Engineer: The target is a type II toxin-antitoxin system RelE/ParE family toxin from Roseburia inulinivorans: MFKIIFYEDKNGKCELQRYLIELKRKADNGNKNARINLNKIVAYIDMLEEMGTRIGEPITKHLYGEIWELRPQGNRILYAYYENDTFILLHHFKKKTRKTPKRELEKAVNNLQDYRERMEK

The starting design is a 69-residue minibinder: MTLKEQIEVLADEVMDYIDHAPFRSENSKLAKKIYVELMRVKNDNGSDEAARKIIAIARKFLKEVKEQQ

The two are predicted to dock like this:
């Protein structure tokens, strides 16, 4: 069993959390697509917590260096392992192309570096 | 169907239930645990006995939630 941390920037803002809150609001108001989207994202995060990367494809995939990707239909969550059986969810984006754009990968790498600098000080 | 193929079909059905379930319902929580065990047995090349056990559990769960609808 692993610990899941949502990355927050220096101002305490978490883009993934804000997105999930908005999905929950839409789902509670009857939006069926938001309900499905929310349920699948949360299920994938729960599975990462339970099994780590052993879940395997199609749920998760290694991308580059330390960065992995959860693949809940139409969404991508870039994450990395951080010591003591912890995963950090670094960046979320909606899939537009088959390949993960370099910009999204760079954002996840930068967020991981930011996290390390703040926690290791 | 092989045991592995049965597990794959049941995992898809359990995930479909999770997708459409009320958020954080008790049945949704149980479904997630069943899905994880299906995937654990599949990915870890579990014994045939472990496979038959989780297959039976998943089928019973799916039957019960269908009867509640």
């Amino acid at each position: 069993m692993f610990k899941i941390i949502f990355y927050e920037d220096k101002n305490g803002k978490c883009e993934l959390q804000r997105y999930l809150i908005e999905l929950k609001r839409k789902a509670d108001n009857g939006n069926k697509n938001a309900r499905i989207n929310l349920n699948k994202i949360v299920a994938y995060i729960d599975m990462l917590e339970e099994m780590g990367t052993r879940i395997g494809e199609p749920i998760t995939k290694h991308l580059y260096g330390e960065i992995w990707e959860l693949r809940p239909q139409g969404n991508r969550i870039l994450y990395a392992y951080y010591e003591n059986d912890t995963f950090i969810l670094l960046h979320h984006f909606k899939k537009k192309t088959r390949k993960t754009p370099k910009r999204e990968l760079e954002k996840a790498v930068n967020n991981l570096q930011d996290y390390r600098e703040r926690m290791e000080k | 169907m092989t045991l592995k193929e049965q597990i794959e079909v049941l995992a898809d059905e359990v995930m479909d239930y999770i997708d459409h379930a009320p958020f954080r319902s008790e049945n949704s929580k149980l479904a997630k645990k069943i899905y994880v065990e299906l995937m654990r047995v599949k990915n870890d090349n579990g014994s045939d006995e472990a496979a038959r056990k989780i297959i039976a559990i998943a089928r019973k769960f799916l039957k019960e939630v269908k009867e509640q609808q």

How does it sit on the target?

Analyst: The model cannot place it with any confidence. All structures and outcomes here are computed, not measured in an assay.

Engineer: What does K to H at position 32, in the binder's second helix, do?

Analyst: It is predicted to diminish binding. Histidine is shorter than lysine and mostly uncharged, but neither version settles on the target, so no contact explains the drop.

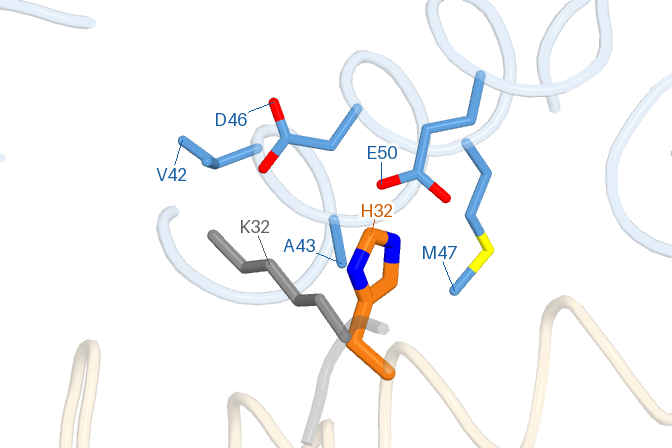
K to H at binder position 32 with target V42, A43, D46, M47 and E50, showing the old side chain in gray, the new in orange and target residues in blue. Each close-up shows one of several predicted models, with close polar atoms joined by dashes; a bond that most other predictions lack is treated as absent in the text.

Engineer: And D to V at position 19, in the first helix?

Analyst: That design is less likely to bind, by the model. An acid gives way to a branched hydrophobic side chain, and the placement stays uncertain.

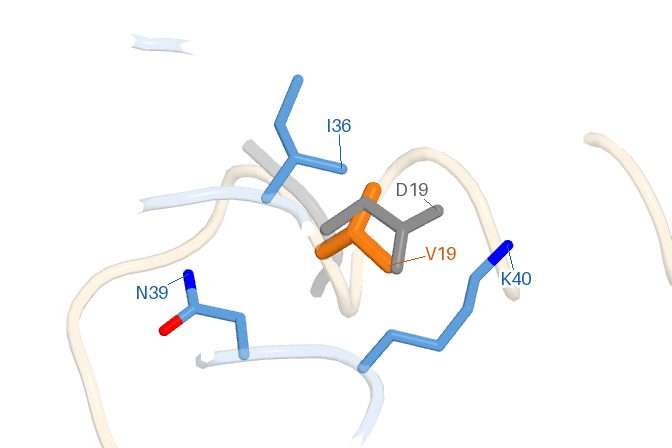
D to V at binder position 19, with target I36, N39 and K40.

Engineer: What about D to I at position 19?

Analyst: Predicted binding falls here too, again with no reliable pose. Isoleucine, like valine, branches next to the backbone. Removing the charge is apparently not enough.

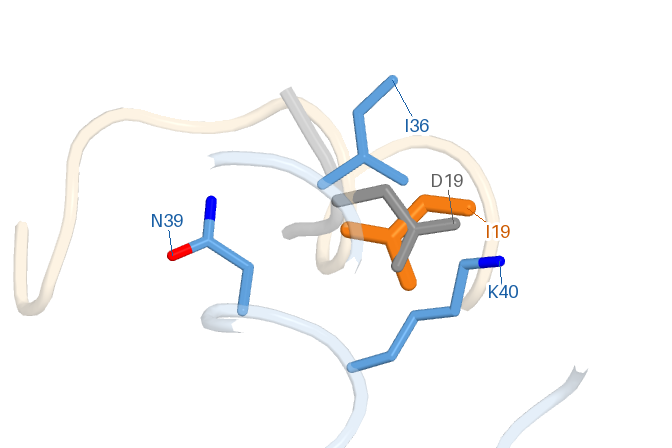
D to I at binder position 19, with target I36, N39 and K40.

Engineer: How does V to W at position 36 fare?

Analyst: The model makes it less likely to bind. Tryptophan adds a large aromatic surface to the second helix, but no dependable interface forms to show why that hurts.

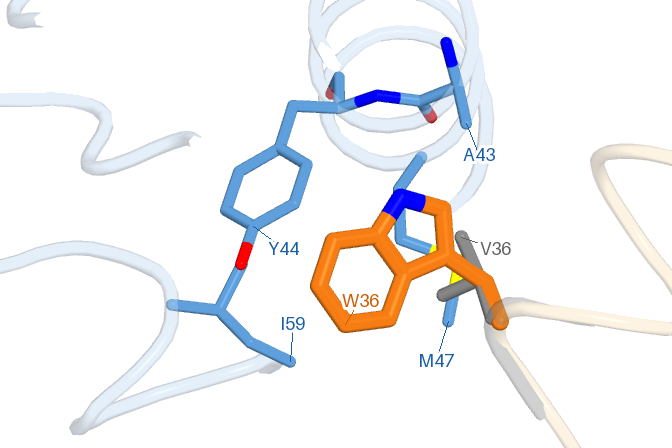
V to W at binder position 36, the old binder laid onto the new pose, with target A43, Y44, M47 and I59.

Engineer: And D to E at position 44, in the loop after that helix?

Analyst: Predicted binding is essentially unchanged. The swap lengthens the side chain and keeps its charge, and the pose remains unresolved. The starting design is still the current lead.

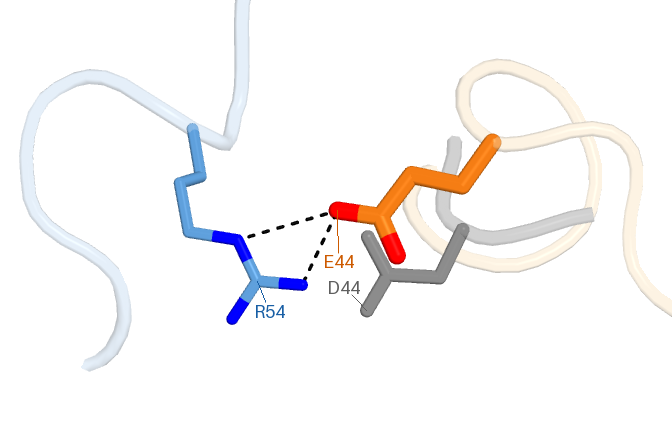
D to E at binder position 44, with target R54.

Engineer: What happens with D to A at position 19?

Analyst: It is predicted to boost binding greatly, and this design becomes the current lead. The binder now has a confident pose, with A19 making a backbone hydrogen bond to target N39 and resting against target K40. Alanine is small and favors a helix more than aspartate, valine or isoleucine does, so it may help this stretch of backbone lie close to the target.

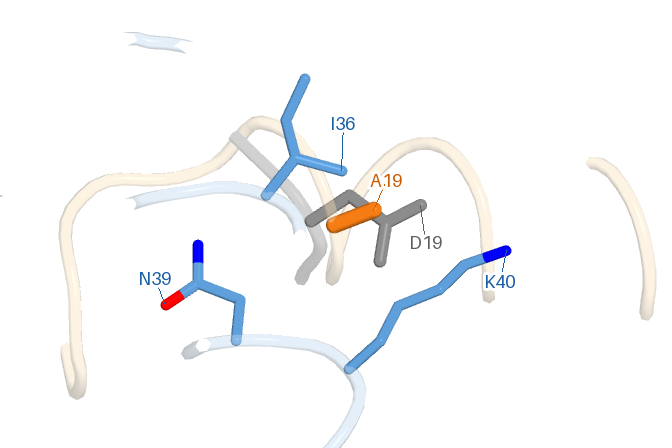
D to A at binder position 19, with target I36, N39 and K40.

Engineer: With A19 carried forward, what does F to Y at position 23 do?

Analyst: The design is far less likely to bind, by the model. F23, in the loop after the first helix, nestles against target K24, L38 and V42. Tyrosine instead hydrogen bonds to target E49, and the binder shifts. Binder R24 gains a salt bridge to E49, and binder M15 moves from target M47 to A43. Binder I18 and A19 lose their backbone hydrogen bonds to target N39, though A19 now leans on it. The hydroxyl probably suits the original, largely nonpolar patch poorly.

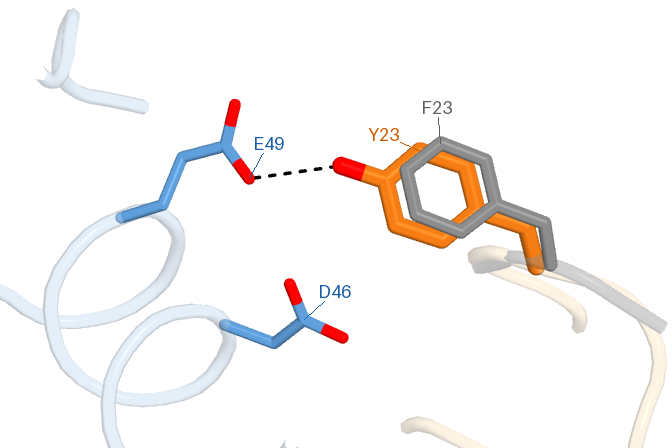
F to Y at binder position 23, the old binder laid onto the new pose, with target D46 and E49.

Engineer: And I to Q at position 18, in the first helix?

Analyst: Predicted binding drops sharply. I18 makes a backbone hydrogen bond to target N39, whereas the glutamine design has no trustworthy pose. Glutamine has the same backbone atoms, so the hydrophobic side chain may be what holds them in position.

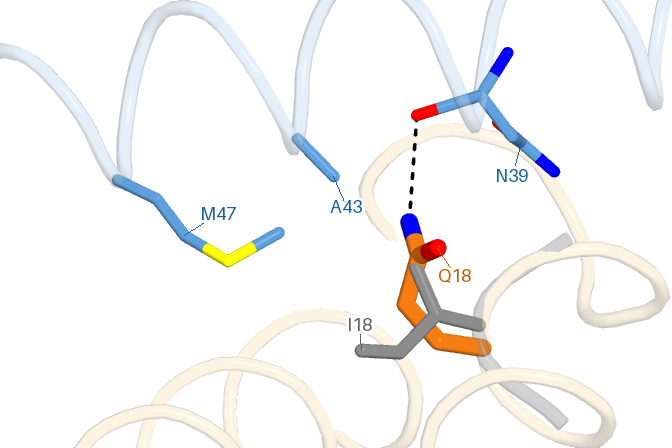
I to Q at binder position 18, with target N39, A43 and M47.

Engineer: What about R to Q at position 40, in the second helix?

Analyst: That is predicted to diminish binding. R40 lies against target M51, close to the positive charge of target R54. Glutamine keeps the M51 contact and removes the pairing of like charges, which would ordinarily help, so the contacts don't account for the result.

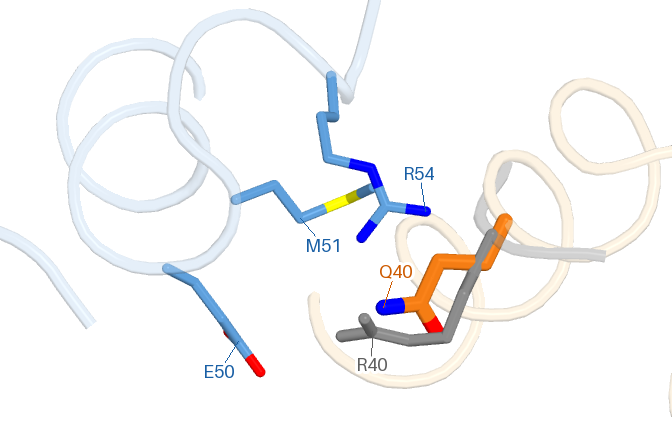
R to Q at binder position 40, with target E50, M51 and R54.

Engineer: How about F to W at position 23?

Analyst: By the model, it is much less likely to bind. The phenylalanine's fit against target K24, L38 and V42 gives way to no settled pose at all. The double ring may be too bulky for that spot.

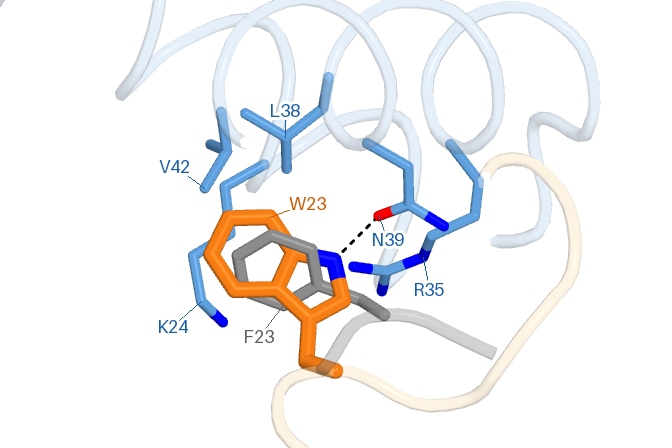
F to W at binder position 23, with target K24, R35, L38, N39 and V42.

Engineer: What does D to E at position 44 do on the current lead?

Analyst: This time it is predicted to diminish binding. Both acids form a salt bridge with target R54, so the contacts leave the reason open. A swap that makes no difference in an unplaced binder can still cost something once there is an interface.

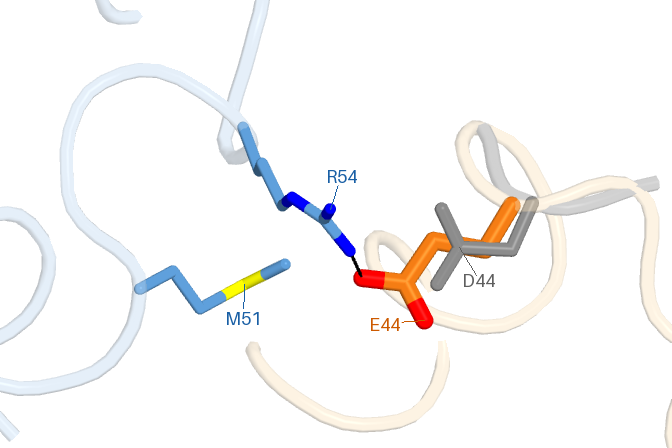
D to E at binder position 44, with target M51 and R54.

Engineer: And Y to E at position 35, in the second helix?

Analyst: The design is less likely to bind, by the model. Y35 covers target M47 and I59, while glutamate reaches only M47. Elsewhere, binder V36 picks up M47, binder M39 picks up I59, and binder K42 hydrogen bonds to the backbone of target E57. These gains seem not to replace a broad ring on a hydrophobic surface.

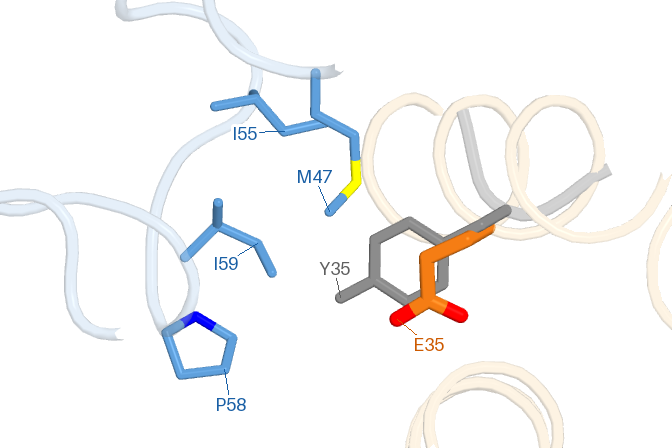
Y to E at binder position 35, with target M47, I55, P58 and I59.

Engineer: What about the opposite charge, Y to K at position 35?

Analyst: The model predicts a large loss of binding. Lysine also keeps target M47 and lets go of I59, and binder M15 loses its own contact with M47. Since both charges fare worse than tyrosine, this patch probably prefers an uncharged ring.

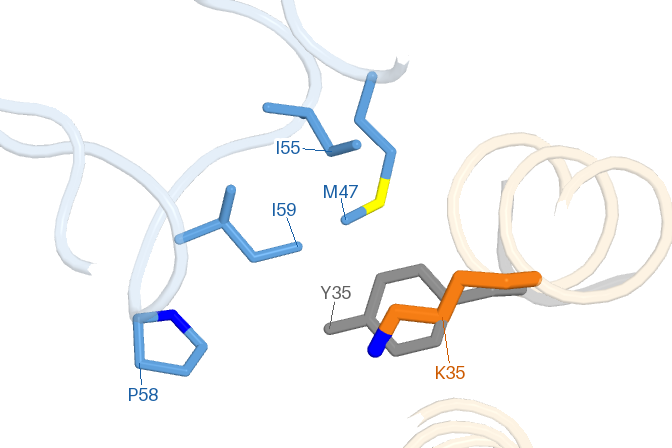
Y to K at binder position 35, with target M47, I55, P58 and I59.

Engineer: And A to S at position 56, in the third helix?

Analyst: It is about as likely to bind as the current lead, by the model, and is not kept. Neither residue touches the target consistently, which may be why the hydroxyl matters little. Binder R40 is no longer close to target R54, with no evident benefit.

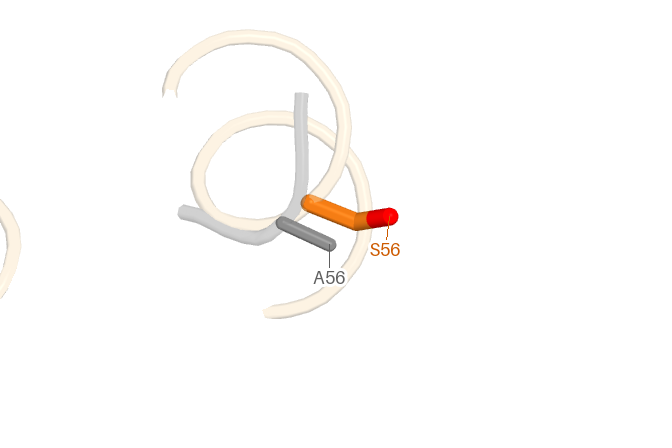
A to S at binder position 56, with no target residue near enough to draw.

Engineer: What does R to Q at position 24, in the loop beside F23, do?

Analyst: It is predicted to boost binding substantially, making this design the current lead. Arginine and glutamine both only graze target V42, and binder V36 loses its contact with target M51, so the contacts don't explain the gain. Shedding a positive charge might help near a target face rich in lysine and arginine, but that is a guess.

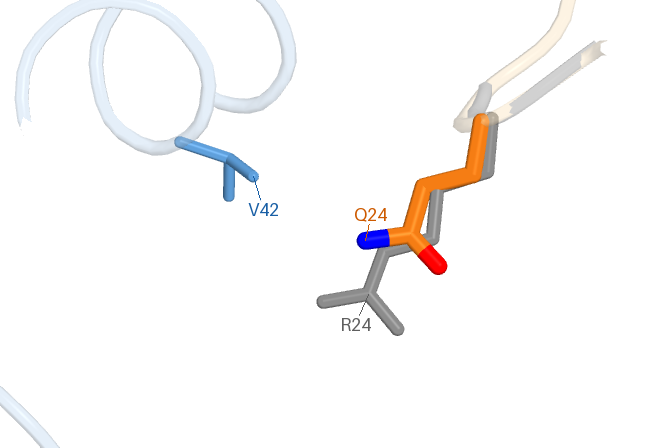
R to Q at binder position 24, with target V42.

Engineer: With A19 and Q24 in place, how does A to E at position 19 fare?

Analyst: Predicted binding goes down. Glutamate keeps the backbone hydrogen bond to target N39 and the contact with target K40, but gains no salt bridge to that lysine, and binder M15 loses touch with K40. Glutamate suits a helix, which may help the pose survive, while its extra length may crowd the site.

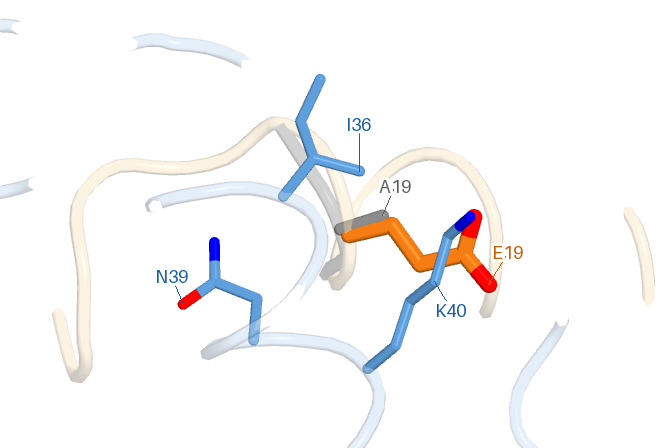
A to E at binder position 19, with target I36, N39 and K40.

Engineer: And F to L at position 23?

Analyst: That design is far less likely to bind, by the model. Leucine keeps target V42 and touches N39, but gives up target K24 and L38. Binder H20 and A21 lose their backbone hydrogen bonds to target R35, and binder M15 loses target K40, although binder V36 regains target M51. Being hydrophobic seems insufficient: the flat ring probably braces the neighboring backbone too.

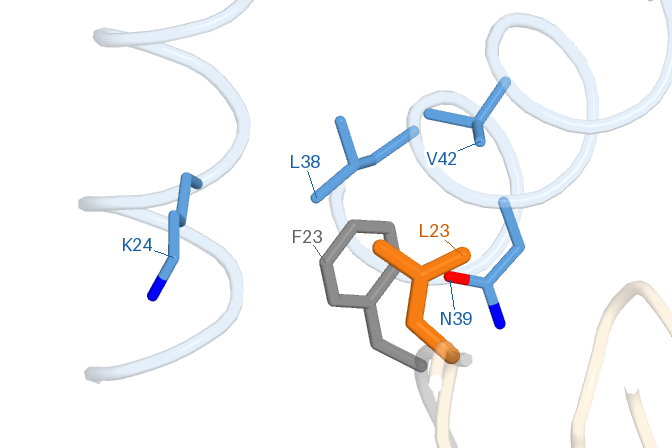
F to L at binder position 23, with target K24, L38, N39 and V42.

Engineer: Which design is best overall?

Analyst: The one with D to A at position 19 and R to Q at position 24: MTLKEQIEVLADEVMDYIAHAPFQSENSKLAKKIYVELMRVKNDNGSDEAARKIIAIARKFLKEVKEQQ

It has a confident modelled interface and is predicted to be far more likely to bind than the start.

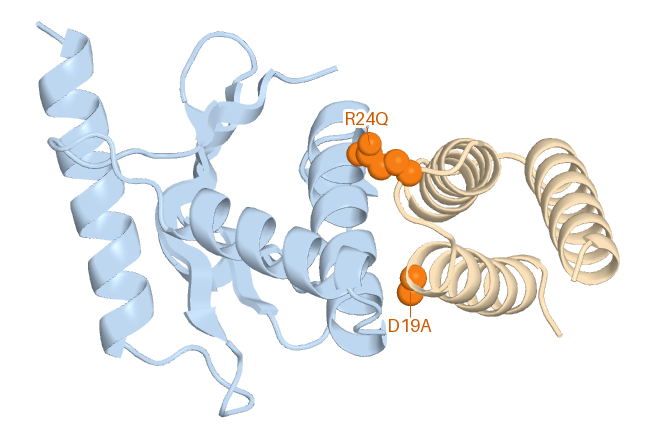
The final complex, with the target pale blue, the binder pale orange and the side chains that differ from the start as orange spheres.

Engineer: So what does this target want from a binder?

Analyst: The predictions favor a close backbone fit flanked by hydrophobic packing. Binder residues 18 to 21 make backbone hydrogen bonds to target R35 and N39, with isoleucine preferred at 18 and small, helix-friendly alanine at 19. On one side, binder F23 fits target K24, L38 and V42, and glutamine does better than arginine at 24. On the other, binder M15 lies against target K40, Y44 and M47, and binder Y35 covers target M47, I55 and I59.

Along the second helix, binder V36, M39 and R40 rest on target E50, I55 and M51 respectively. Polar contacts complete the interface: binder K32 forms a salt bridge with target D46, binder D44 forms one with target R54, and binder N43 hydrogen bonds to target R54 and I55. M15, H20, A21, M39 and N43 are never varied, so the case for them rests on modelled contacts alone.

The predictions argue against acidic or branched side chains at 19, glutamine at 18 or 40, either charge at 35, and a longer acid at 44. At 23 they favor keeping phenylalanine, since even its close relatives tyrosine, tryptophan and leucine each bring a large loss in predicted binding.